# Nanobody mutations against a HIT domain-containing protein

The target is a HIT domain-containing protein from Planctomycetota.

Target sequence: MSGPCIFCKITEGVIPSRRIYSDEHCTAFLDIAPLAPGHTLVVPRQHVTNLLDCSADALAAVTRALPRLATALVAATGATGLNLLQNSGASSGQVVMHLHFHLIPRRDGDGLGYRWNAGSYAPGEAESLQDLLIKQLQS

Starting nanobody, numbered sequentially along its chain: QVQLQESGGGLVQPGGSLRLSCAASGSILRYLMIGWYRQPPGKQREWVATIFSNGITEYADSVKGRFAISRDNAKNTVYLQMNDLKPEDTAVYYCNAETINRGSWGQGTQVTVSS

All structures and binding effects described here are computed rather than measured.

## The CDR2 face and the CDR3 loop

Trial 1. The binder's Phe52, in CDR2, rests against target Pro4, Lys9 and Ile15. Does p.Phe52Trp leave binding intact?

Result: Yes, predicted binding is essentially untouched. Tryptophan keeps those partners and reaches target Ile6, while binder Met33 loses target Pro4, so gain and loss may cancel. The starting design remains the parent, the best design so far, on which the next trial builds.

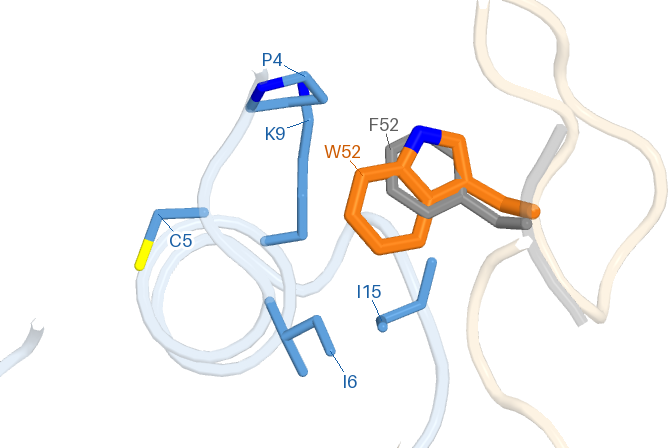
The p.Phe52Trp site, with the old side chain gray, the new one orange, and target Pro4, Cys5, Ile6, Lys9 and Ile15 blue. Only one of the repeated predictions is pictured each time, with dashes for its possible hydrogen bonds; the text follows the consensus of the predictions, so the two can differ.

Trial 2. In CDR3, Ile100 sits against target Phe7, Ile32 and Leu41. Is binding enhanced by p.Ile100Phe?

Result: Yes, predicted binding is enhanced, and this variant becomes the parent. The ring keeps the old contacts and adds target Ile10, Phe29 and Asp31. It probably fills this largely hydrophobic pocket more completely than isoleucine does.

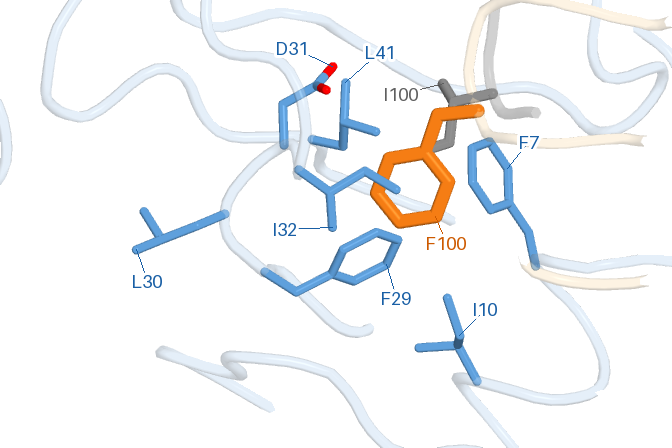
The p.Ile100Phe site among target Phe7, Ile10, Phe29, Asp31, Ile32 and Leu41.

Trial 3. Next door in CDR3, Thr99 only grazes target Ile6, Ile32 and Val96. Which direction does binding move with p.Thr99Ile?

Result: Downward, in the prediction, so threonine stays. Isoleucine settles against target Ile32, which does not explain the decline. A closer hydrophobic contact need not make a better design.

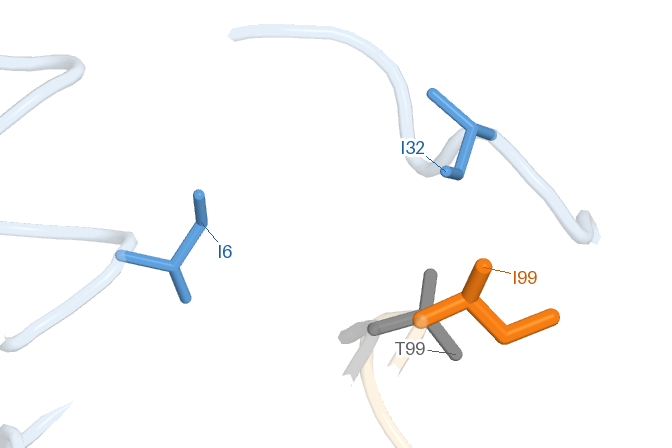
The p.Thr99Ile site beside target Ile6 and Ile32.

Trial 4. Glu58 in CDR2 forms a salt bridge with target Lys9. Does p.Glu58Asp favour binding or disfavour it?

Result: It is predicted to disfavour it, and is dropped. The salt bridge gives way to a faint contact. Aspartate has the same charge but is one methylene shorter, so reach seems to matter.

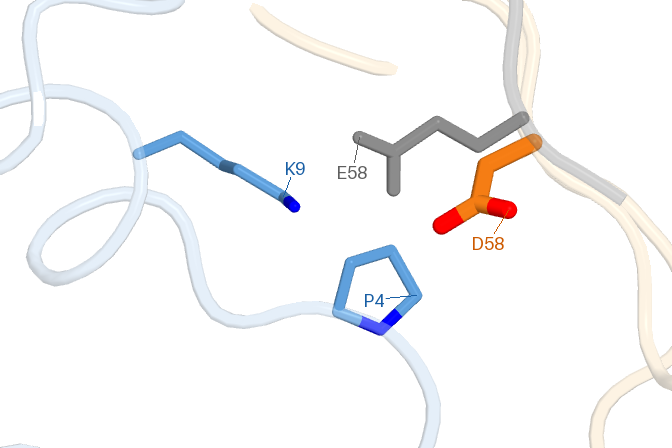
The p.Glu58Asp site with target Pro4 and Lys9.

Trial 5. Arg102 in CDR3 brushes target Val95. Would ordering p.Arg102Pro give a better binder than the parent?

Result: No, a worse binder is expected, and the parent stands. Proline lies closer against target Val95, and binder Thr99 now rests on target Ile32. Proline also restricts the backbone and lacks an amide hydrogen, which may cost the loop more than these contacts repay.

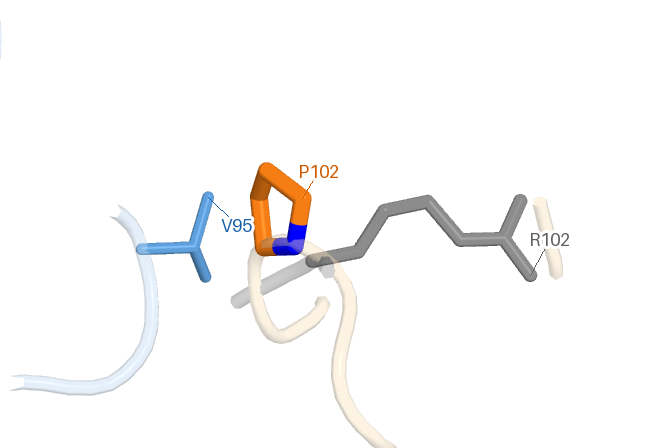
The p.Arg102Pro site beside target Val95.

Trial 6. In CDR2, Thr50 contacts target Pro4, while Asn54 hydrogen-bonds to the backbone of target Val14 and leans on target Pro16. Binder Arg102 skims target Val95. Do p.Thr50Trp, p.Asn54Ile and p.Arg102Ile together leave binding intact?

Result: No, they severely impair predicted binding, and none is kept. The nanobody can no longer be placed reliably on the target. Tryptophan may be too bulky for the space threonine occupies, but no single mutation can be blamed.

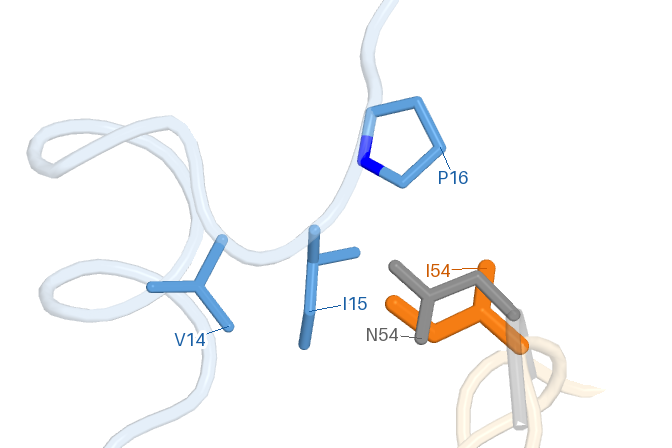
The p.Asn54Ile site with target Val14, Ile15 and Pro16.

Trial 7. Gly103 in CDR3 makes only glancing contact with target Val95. Is binding enhanced by p.Gly103Asn?

Result: Yes, modelled binding is enhanced, and the mutation joins the parent. Asparagine itself still only skims that valine, but binder Glu98 now meets target Ile6. The benefit may be indirect, through the shape of the loop.

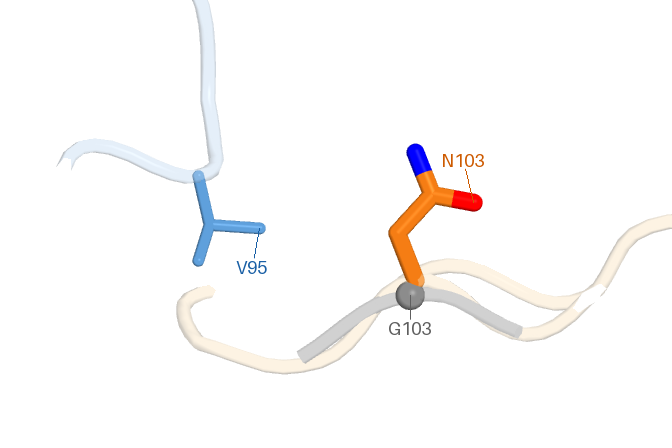
The p.Gly103Asn site near target Val95.

Trial 8. Back in CDR2, the Phe52 ring lies against target Pro4, Lys9 and Ile15. Which direction does binding move with p.Phe52Arg?

Result: Sharply downward, by prediction, with no dependable bound arrangement, so phenylalanine stays. Arginine removes the aromatic ring from a mostly nonpolar patch and would bring positive charge near target Lys9. Either could account for the drop.

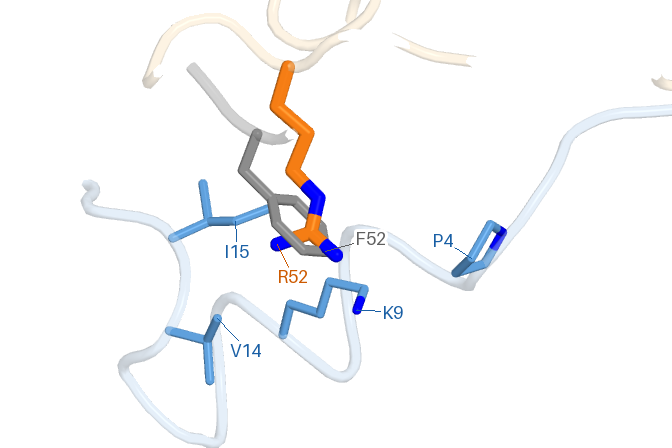
The p.Phe52Arg site with target Pro4, Lys9, Val14 and Ile15.

Trial 9. In CDR3, Glu98 contacts target Ile6, Asn101 grazes target Ala33 and Val95, and Arg102 brushes the same valine. Do p.Glu98Gln, p.Asn101Tyr and p.Arg102Glu together favour binding or disfavour it?

Result: They favour predicted binding, and all three enter the parent. Tyr101 hydrogen-bonds to target Asp31 and lies against target Asp31, Ala33 and His102, while binder Gln98 and Glu102 keep their predecessors' contacts. In CDR1, Leu32 gains target Ile15, and Met33 gains target Cys5 and Ile15. The tyrosine is a plausible source of the improvement, but its effect is not isolated.

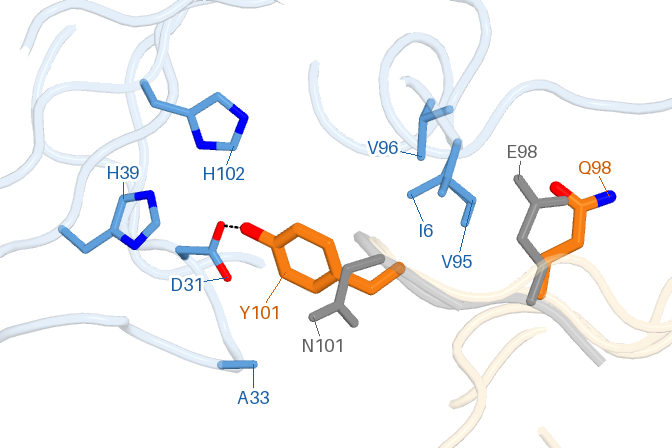
The p.Asn101Tyr and p.Glu98Gln sites with target residues including Ile6, Asp31, Ala33, Val95 and His102.

## CDR1, the rim and the hydrophobic centre

Trial 10. Tyr31 in CDR1 has no lasting contact with the target. Would ordering p.Tyr31Phe give a better binder?

Result: No, an equivalent one is predicted, and the parent is unchanged. Phenylalanine also finds no partner, suggesting that the hydroxyl does little for the interface. Binder Gln98 loses target Ile6 without evident cost.

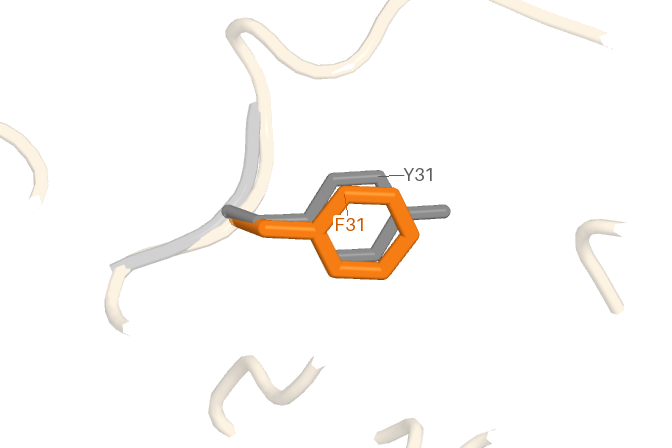
The p.Tyr31Phe site, with no target residue near enough to draw.

Trial 11. Thr99 in CDR3 lightly touches target Ile6, Ile32 and Val96. Does p.Thr99Asn leave binding intact?

Result: Yes, computed binding is essentially untouched, and threonine is retained. Asparagine makes the same light contacts, though binder Leu32 loses target Ile15. Given the decline with isoleucine, this position may prefer a small polar side chain.

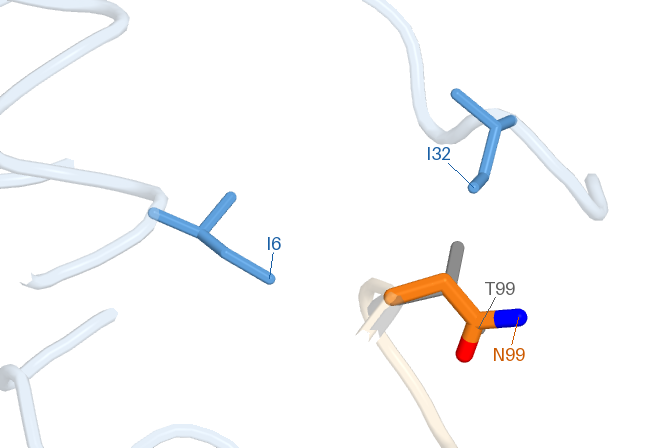
The p.Thr99Asn site beside target Ile6 and Ile32.

Trial 12. Asn54 in CDR2 hydrogen-bonds to the target's Val14 backbone and rests on its Pro16. Is binding enhanced by p.Asn54Thr?

Result: No, predicted binding is essentially unaltered, and the parent stands. Threonine keeps the proline contact but loses the hydrogen bond, and binder Gln98 loses target Ile6. The bond may be worth little because water can take its place.

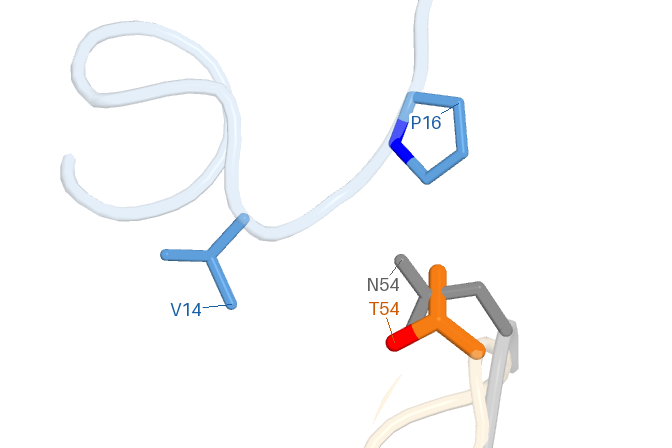
The p.Asn54Thr site with target Val14 and Pro16.

Trial 13. Leu32 in CDR1 contacts target Ile6 and Ile15. In CDR3, Phe100 nestles among target Ile6, Phe7, Ile10, Phe29, Asp31, Ile32 and Leu41. Binder Tyr101 hydrogen-bonds to target Asp31 and also meets target Ala33 and His102. Which direction does binding move with p.Leu32Ala, p.Phe100Val and p.Tyr101Phe combined?

Result: Steeply downward, in the prediction, and the set is discarded. Ala32 has no stable partner, and Val100 retains only target Phe7, Ile32 and Leu41. Binder Phe101, lacking the hydroxyl, loses the hydrogen bond and lies against target Ile32 and Ala33.

Elsewhere, binder Tyr37, Asn54 and Ile56 lose their packing against target Gly3, Pro16 and Val14, respectively, while binder Tyr31 gains target Ile32 and binder Trp47 gains target Ser2. A less well filled interface probably contributes, but the blame cannot be divided among the mutations.

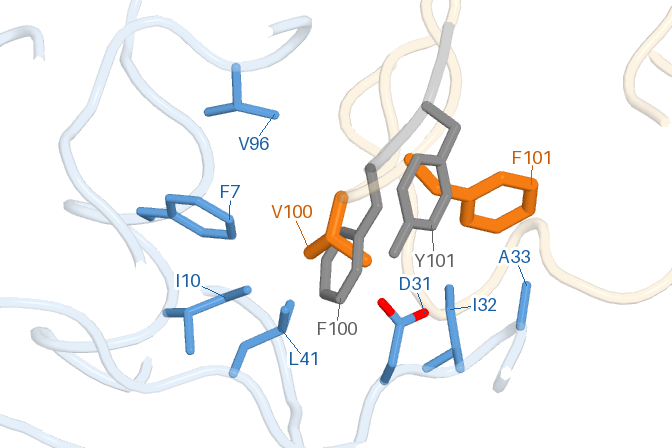
The p.Phe100Val and p.Tyr101Phe sites with target Phe7, Ile10, Asp31, Ile32, Ala33, Leu41 and Val96.

## In and around CDR1 and CDR2

Trial 14. Ile34 in CDR1 makes no consistent target contact. In CDR2, Ser53 grazes target Ile15, and Asn54 engages the target's Val14 backbone and Pro16. Do p.Ile34Met, p.Ser53Ala and p.Asn54Thr together favour binding or disfavour it?

Result: Neither, it seems from the prediction, so none is carried forward. Binder Met34 and Ala53 have no lasting partners, and Thr54 again keeps only target Pro16. The lost contacts appear dispensable.

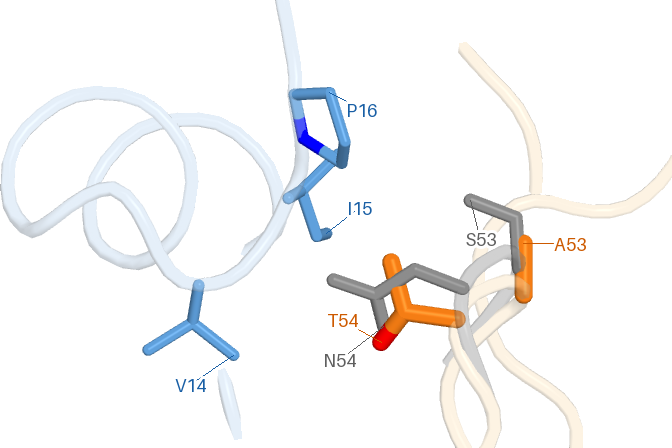
The p.Asn54Thr and p.Ser53Ala sites with target Val14, Ile15 and Pro16.

Trial 15. The parent's Asn54 still bonds to target Val14 and leans on target Pro16. Would ordering p.Asn54Leu give a better binder?

Result: No, an equivalent binder is expected, and asparagine stays. Leucine's side chain cannot form the hydrogen bond but still meets the proline, a further sign that the bond is optional. Binder Gln98 loses target Ile6.

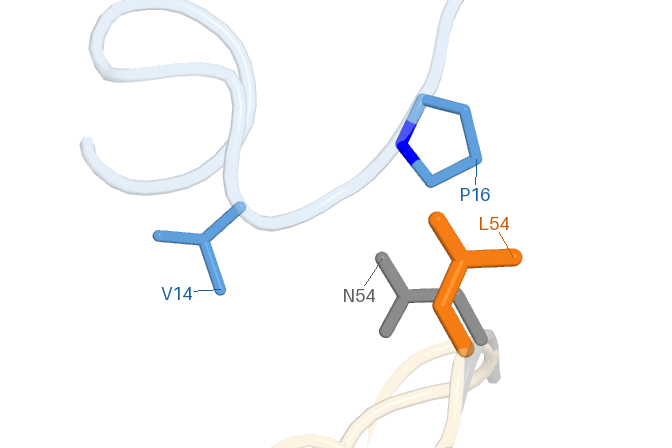
The p.Asn54Leu site with target Val14 and Pro16.

Trial 16. Ile34 in CDR1 has no regular partner on the target. Does p.Ile34Met alone leave binding intact?

Result: Yes, modelled binding is essentially untouched, and the parent stands. Methionine likewise finds no partner. Binder Met33 loses target Cys5 and binder Gln98 loses target Ile6, so those contacts seem minor.

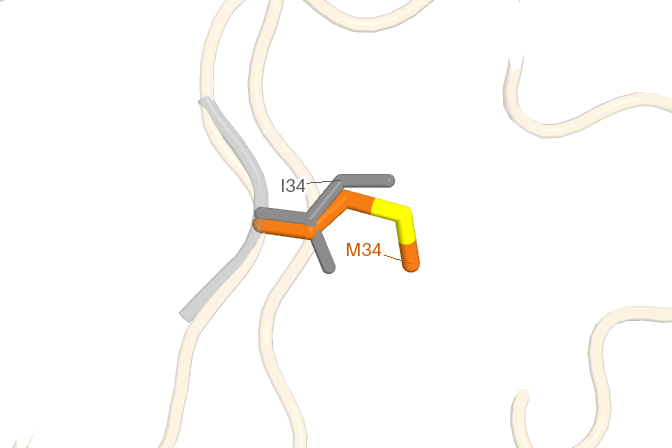
The p.Ile34Met site, with no target residue close enough to show.

Trial 17. Leu29 in CDR1 also lacks a persistent target contact. Is binding enhanced by p.Leu29Ser?

Result: No, predicted binding is essentially unaltered, and leucine stays. Serine does not engage the target either. Binder Asn54 and Ile56 slip off target Pro16 and Val14, respectively, which suggests that this edge of the interface is forgiving.

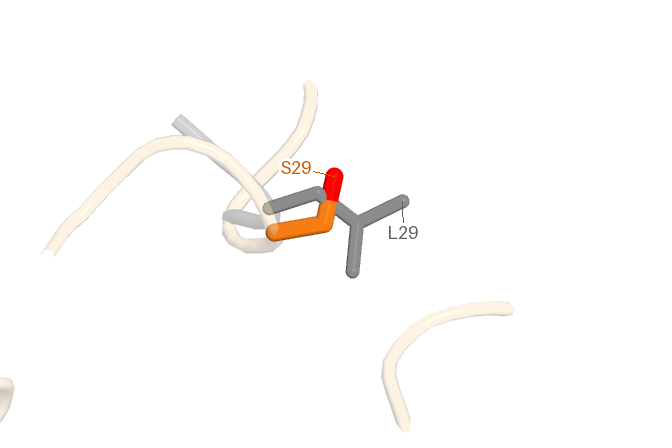
The p.Leu29Ser site, with no target residue in drawing range.

Trial 18. In the parent, Phe52 of CDR2 covers target Pro4, Lys9, Val14 and Ile15. Which direction does binding move with p.Phe52Tyr?

Result: Nowhere; predicted binding stays flat, and phenylalanine is retained. Tyrosine keeps the same partners. With tryptophan also tolerated and arginine heavily penalised, an aromatic ring is probably what counts.

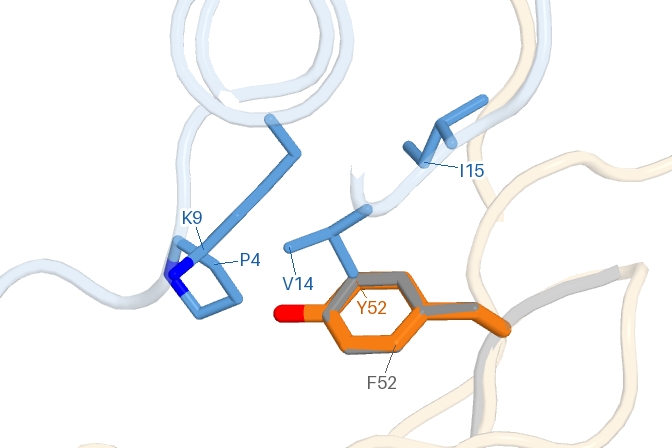
The p.Phe52Tyr site with target Pro4, Lys9, Val14 and Ile15.

## The whole interface

The best design is the parent from trial 9, carrying p.Glu98Gln, p.Ile100Phe, p.Asn101Tyr, p.Arg102Glu and p.Gly103Asn, all in CDR3. It is predicted to bind far better than the starting nanobody, and its interface is modelled with confidence.

Final sequence: QVQLQESGGGLVQPGGSLRLSCAASGSILRYLMIGWYRQPPGKQREWVATIFSNGITEYADSVKGRFAISRDNAKNTVYLQMNDLKPEDTAVYYCNAQTFYENSWGQGTQVTVSS

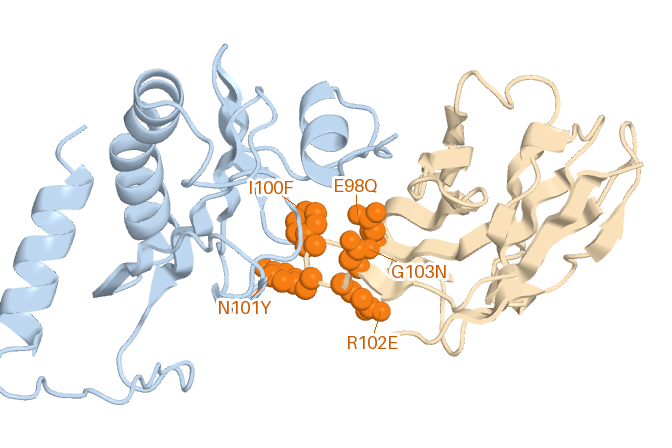
The final complex, with the target pale blue, the binder pale orange and side chains that differ from the start as orange spheres.

The predictions favour a large hydrophobic ring at binder position 100, where phenylalanine fills the pocket around target Phe7, Ile10, Phe29, Ile32 and Leu41. They also favour an aromatic residue at binder position 52, and glutamate at 58 to reach target Lys9. In CDR3, Asn103 helps, perhaps indirectly, and Tyr101, bonded to target Asp31, is favoured together with binder Gln98 and Glu102.

Binder Leu32 and Met33 cover target Ile6 and Ile15, while binder Tyr37, Trp47 and Thr50 hold the target's N-terminal stretch, including a backbone hydrogen bond from Trp47 to target Met1. None of these is tested alone. Binder positions 29, 31, 34, 53 and 54 accept some substitutions without predicted gain.

The predictions argue against arginine at binder position 52, aspartate at 58, isoleucine at 99 and proline at 102. They also strongly disfavour combining Trp50 with Ile54 and Ile102, or trimming Leu32, Phe100 and Tyr101 together.